Nanobody variants against the HTH CENPB-type domain of TIGD2

The surface this binder covers is a mostly helical face of the HTH CENPB-type domain of human Tigger transposable element-derived protein 2, where aromatic and aliphatic side chains lie among charged ones. The binder is a 119-residue nanobody. All structures here are computed, and every statement about binding is a prediction drawn from a modelled interface, with nothing measured.

Target sequence: KRKSMKSSTYEELDRVMIEWFNQQKTDGIPVSGTICAKQAKFFFDALGMEGDFNASSGWLTRFKQRHGIPKAA

Starting nanobody: DVQLVESGGGLVQAGGSLRLSCAASGFTFYDYLTYWGRQAPGKGREWVSGISKGDRGTAYASSVKGRFTISRDNAKNTLYLQMNNLKPEDTALYYCAKLGDRRGSGFYWGQGTQVTVSS

Backbone model:
Amino acid sequence: KRKSMKSSTYEELDRVMIEWFNQQKTDGIPVSGTICAKQAKFFFDALGMEGDFNASSGWLTRFKQRHGIPKAA
Amino acid sequence: DVQLVESGGGLVQAGGSLRLSCAASGFTFYDYLTYWGRQAPGKGREWVSGISKGDRGTAYASSVKGRFTISRDNAKNTLYLQMNNLKPEDTALYYCAKLGDRRGSGFYWGQGTQVTVSS
Repeated sequence: KRKSMKSSTYEELDRVMIEWFNQQKTDGIPVSGTICAKQAKFFFDALGMEGDFNASSGWLTRFKQRHGIPKAA
Repeated sequence: DVQLVESGGGLVQAGGSLRLSCAASGFTFYDYLTYWGRQAPGKGREWVSGISKGDRGTAYASSVKGRFTISRDNAKNTLYLQMNNLKPEDTALYYCAKLGDRRGSGFYWGQGTQVTVSS
């Protein structure tokens, strides 16, 4: 039985990060790349995701791009 | 209806301990990513600790790691935060929260419970 837990877990990370990001926007709180990276790491750990996560991850870069978060000020 | 009710806050001396509780209705903690956050006056909201659905993982802010422990009692449908070696910097309104079920639902959170740490 093949597990796709890694792919499914990144979908969960994306979901929670989208909701967090939208709440920051609603609250008028600016989201820097640094803040985004710290929050993503927090949710990565909270979700029990396996593997390495870091601020330069491809997923994080694409998330910031999708949501207009400056990747290079 | 989802409701979260925090309790266990109070005034405590630096170095002391408190245990916060969050009772939930309208959902089962085991099935959701849930967490504790805090907000001090004049400061932004900080995400303190989280616990995955099914106990797959936990996370802690670096400022509380080693001092705070998140846990869940599924039989009582209650989320806990054990806070040890409290510091004045931990003074804040503490709230529990869960991720909403639908895209765009945001987070549900309670009214919070005040923790005040005196030196």

Numbering runs sequentially along each chain, with no antibody scheme. One helical stretch of the target presents E12, R15, V16, E19 and W20; another presents Q39, F42, F43, D45, A46 and L47, followed by G48 in a loop. Each variant is built on the best design so far, which I call the baseline.

With D31→N and L33→T in CDR1 and R103→P in CDR3, the nanobody is predicted to bind more tightly. L33 lies against target V16, A46 and L47; the smaller threonine keeps the latter two, and nearby binder Y35 gains contact with A46. Position 31 has no stable partner either way, position 103 only grazes the target, and binder R56 loses its salt bridge to target E12. A smaller residue at 33 may let Y35 settle in, but no replacement is isolated here. All three enter the baseline.

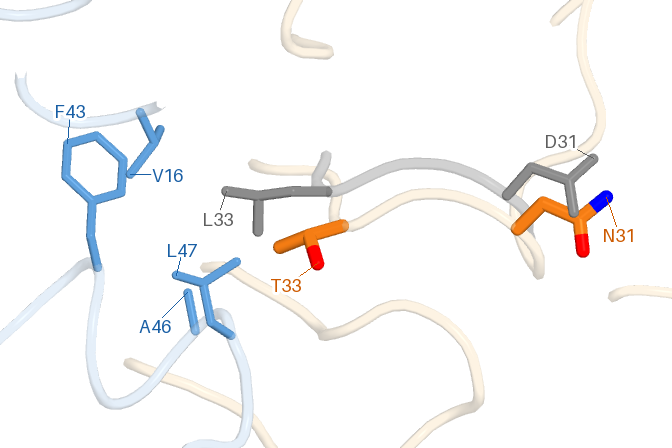
L33→T and D31→N, with old side chains in gray, new ones in orange, and target V16, F43, A46 and L47 in blue. In every panel, a dashed line is a polar contact in that particular model; the description keeps to bonds found in a majority of the models.

Predicted engagement by the variant carrying P103→N and S105→Y in CDR3 is essentially unchanged. Asparagine gives up proline's faint contact with target R15, and tyrosine, for all its size, only skims target E19, much as serine does. Both positions look peripheral, and the baseline stays.

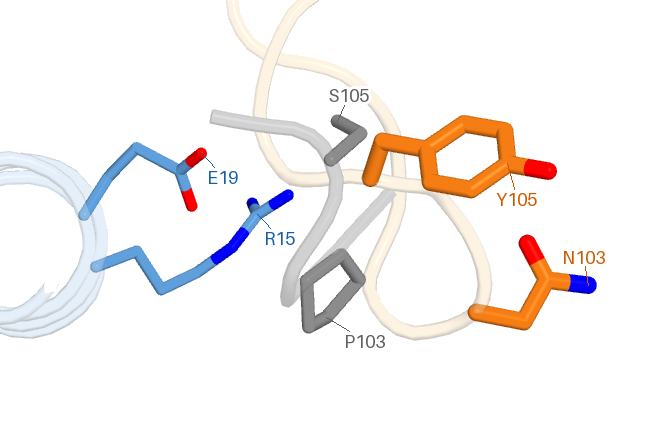
S105→Y and P103→N beside target R15 and E19.

Taken as a pair, Y35→V in CDR1 and S52→L in CDR2 are expected to weaken binding greatly. In the baseline, Y35 rests on target F42, F43 and A46, while S52 sits against target L47 and makes a backbone-to-backbone hydrogen bond with A46. The variant cannot be placed reliably on the target, so there are no new contacts to read. Valine may leave a gap and leucine may crowd the backbones; neither is kept.

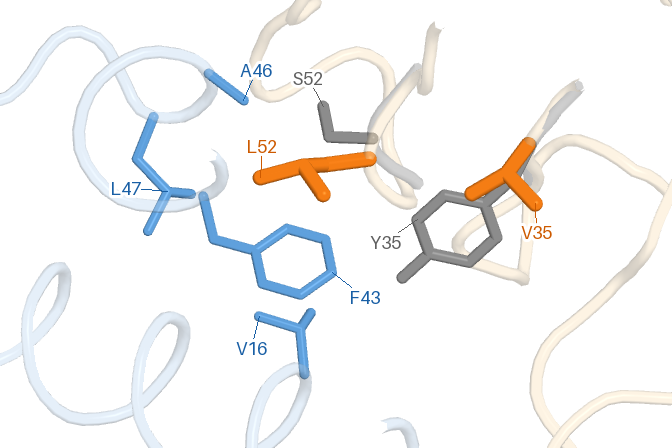
S52→L and Y35→V near target V16, F43, A46 and L47, with the old binder superposed on the new pose.

With T33→I in CDR1 and F107→H in CDR3, the binder is predicted to hold the target far less firmly, and no dependable arrangement emerges. T33 normally meets target A46 and L47, and F107 covers target V16 and E19. A more polar ring could suit that spot poorly, or isoleucine could be too bulky at 33. The baseline stands.

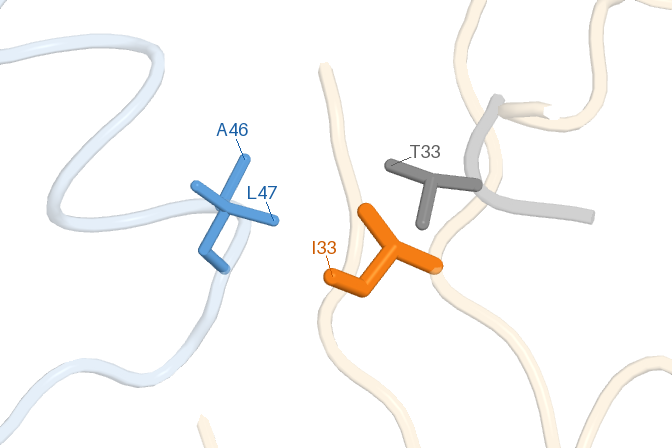
T33→I next to target A46 and L47.

Assessed by itself, Y35→M falls far short of the baseline in predicted binding and is dropped. The modelled complex is again uncertain, this time from a single replacement. Methionine is hydrophobic but flexible, so I infer that target F42, F43 and A46 need something closer to tyrosine's broad, rigid ring.

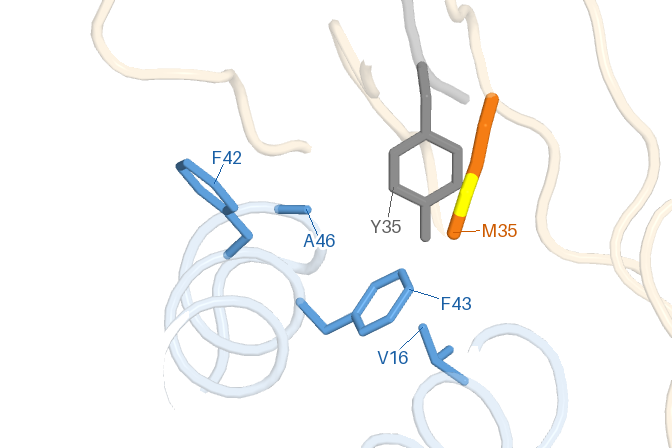
Y35→M among target V16, F42, F43 and A46.

Judged against the baseline, R56→G in CDR2 with G100→S in CDR3 improves predicted binding. R56 hydrogen-bonds to the backbone of target L47, whereas glycine merely brushes target G48. Position 100 keeps its backbone hydrogen bond to target R15. These contacts do not explain the gain, though glycine might relax one loop or serine steady the other. Both are carried forward.

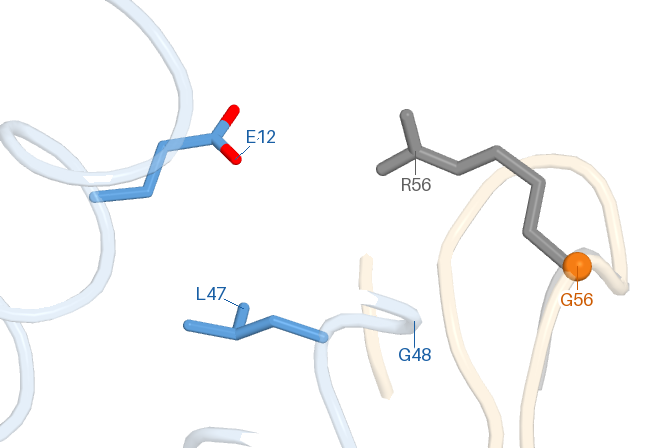
R56→G with target E12, L47 and G48.

As for Y30→R in CDR1, the modelled binding is about that of the baseline. Neither side chain has a lasting contact with the target. Elsewhere, binder S105 gains a backbone hydrogen bond to target E19 while binder F107 loses target V16. The replacement is not adopted here.

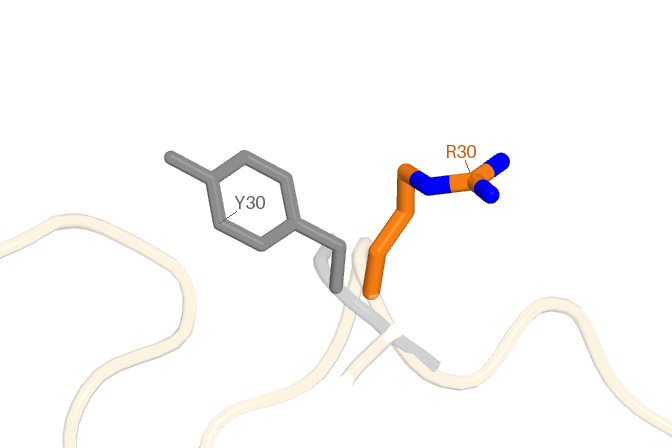
Y30→R, with no target residue near enough to draw.

Computed engagement wanes with S52→E in CDR2. Glutamate lies against target L47 and G48, but the backbone hydrogen bond to target A46 is gone. Although that bond uses no side-chain atoms, a small residue probably lets the two chains come close enough to form it. Serine stays.

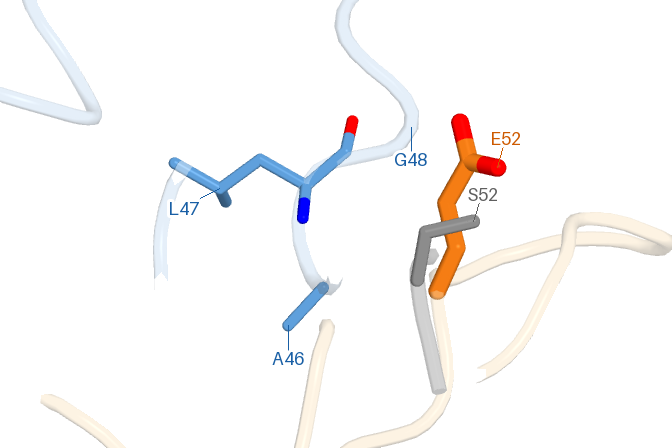
S52→E alongside target A46, L47 and G48.

Taken alone, A59→F in CDR2 is expected to bind far less tightly than the baseline. Alanine's methyl group nestles against target F42, D45 and A46, and the phenylalanine variant finds no convincing placement. The simplest reading is that a ring has no room there, so alanine is retained.

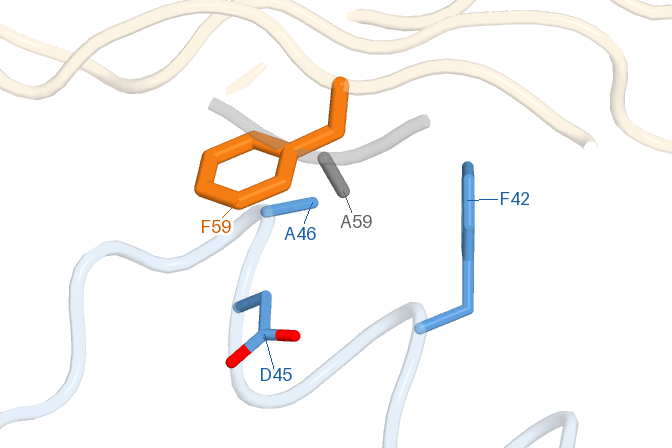
A59→F facing target F42, D45 and A46.

With I51→L and K53→I in CDR2, the modelled binder holds the target less firmly. Position 51 grazes target A46 before and after, but isoleucine at 53 cannot replace lysine's salt bridge to target E12. Binder framework residue W47 also loses target W20, while binder N31 and Y32 pick up target K1. The missing charge pair is the likelier cause, though it is not isolated. Neither replacement is kept.

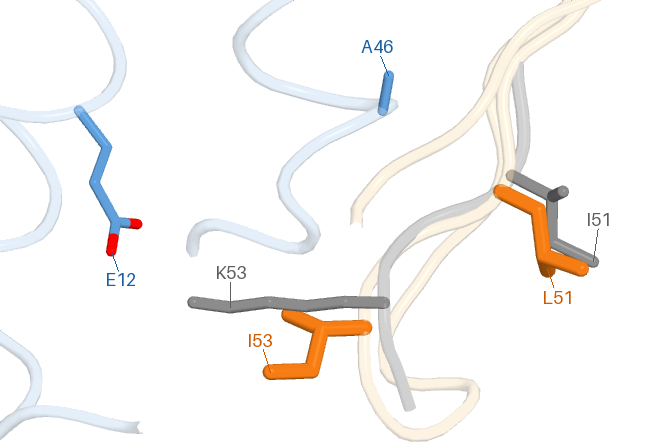
K53→I and I51→L with target E12 and A46.

Assessed together, Y30→R and T33→L in CDR1 and G56→K in CDR2 are predicted to underperform the baseline by a wide margin. The replaced positions keep much the same contacts, but their surroundings suffer: binder Y35 loses target A46, binder W47 loses target F43, and binder K53 loses its bridge to target E12. This fits the idea that bulk at 33 displaces Y35, although the lysine may contribute too. The baseline is unchanged.

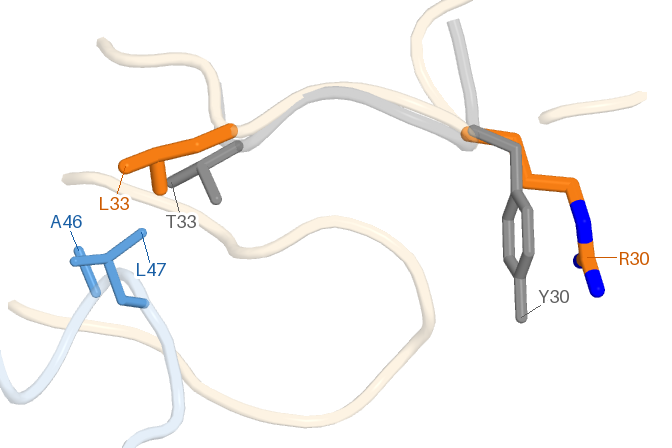
T33→L and Y30→R, shown with target A46 and L47.

Relative to the baseline, Y30→R in CDR1 with S105→D in CDR3 confers slightly better predicted binding, and both are kept. R30 has no stable partner, and aspartate, like serine, only skims target E19. Since Y30→R alone is neutral, the gain seems to involve D105, by itself or with R30. The contacts offer no reason why an acid near a glutamate should help.

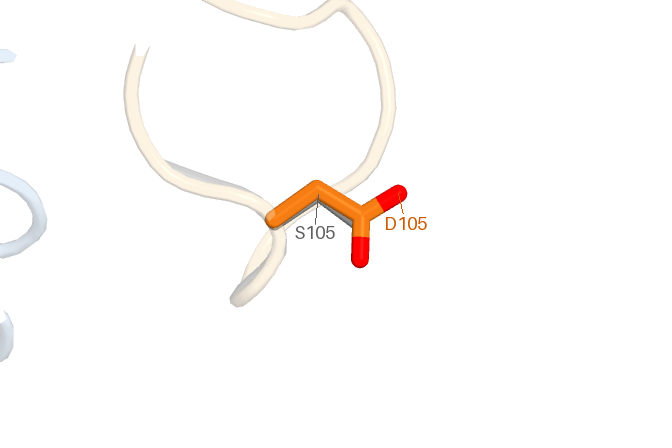
S105→D, with no target residue within drawing range.

For I51→V in CDR2 with D105→K and F107→Q in CDR3, the prediction is much looser binding, without a trustworthy model of the complex. I51 and D105 make only glancing contacts in the baseline, whereas F107 lies across target V16, E19 and F43. I suspect the loss of that hydrophobic ring, as in the histidine variant, but both cases include other replacements. None of the three is retained.

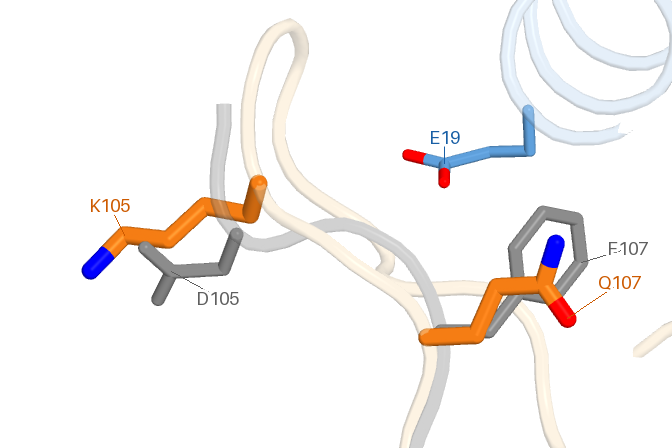
F107→Q and D105→K near target E19, with the old binder superposed on the new pose.

Predicted engagement strengthens slightly with D55→G in CDR2, which joins the baseline. Neither residue contacts the target consistently, so any effect is presumably indirect, perhaps through the backbone angles that glycine allows in a turn.

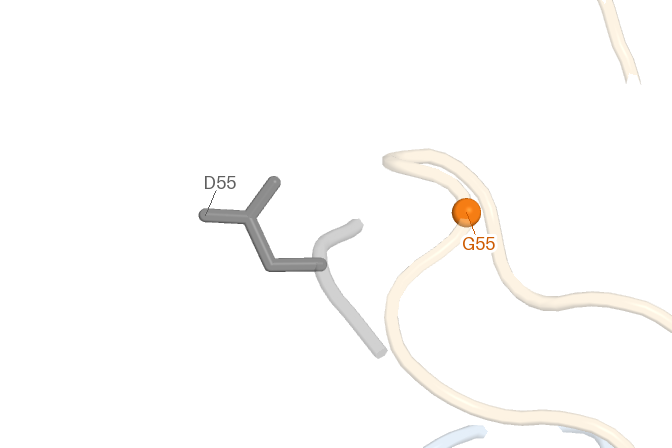
D55→G, with the old binder superposed on the new pose and no target residue close enough to draw.

Taken together, G56→S in CDR2 and P103→R in CDR3 are expected to leave binding about where it is. Position 56 has no persistent contact in either form. Arginine leans on target R15, which proline only brushes, but this brings two positive charges together and may cancel the benefit. Binder F107 meanwhile trades target V16 for W20. The baseline stays.

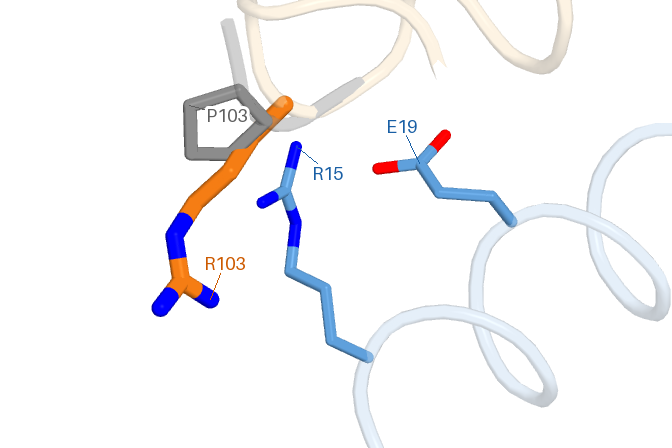
P103→R beside target R15 and E19.

The best design overall carries Y30→R, D31→N, L33→T, D55→G, R56→G, G100→S, R103→P and S105→D. It is predicted to bind far better than the start, and its interface is modelled with confidence.

Final nanobody: DVQLVESGGGLVQAGGSLRLSCAASGFTFRNYTTYWGRQAPGKGREWVSGISKGGGGTAYASSVKGRFTISRDNAKNTLYLQMNNLKPEDTALYYCAKLSDRPGDGFYWGQGTQVTVSS

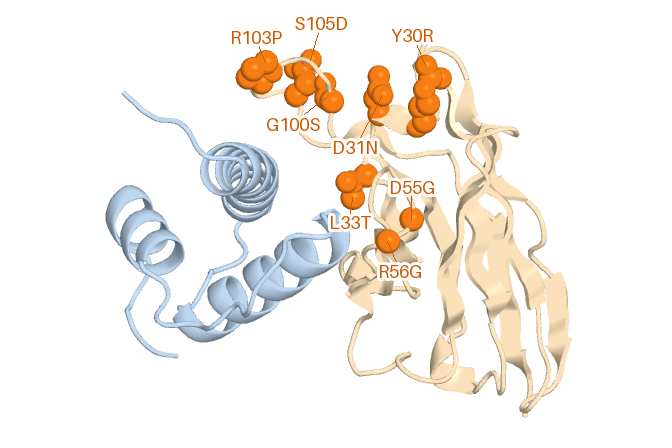
The whole final complex, with the target in pale blue, the binder in pale orange, and side chains that differ from the start as orange spheres.

The predictions favor a binder that covers this target's hydrophobic face with aromatic rings: Y35 on target F42, F43 and A46, W47 on target W20, Q39, F42 and F43, and F107 on target V16, E19 and F43. Around target A46 and L47 they favor small side chains, namely binder T33, S52 and A59. Along the other helix, binder K53 pairs with target E12, binder L99 rests on target R15, V16 and E19, and the CDR3 backbone hydrogen-bonds to R15 through S100 and to E19 through G104 and G106.

Single replacements argue most clearly against giving up the tyrosine at binder position 35, putting a long acidic side chain at 52, or forcing a ring into 59. Combined replacements also caution against bulk at 33, a polar residue at 107 and loss of the positive charge at 53. Binder positions 30, 103 and 105 appear more tolerant, and glycine suits 55 and 56, so the modelled room for variation lies mainly at the edges of the interface.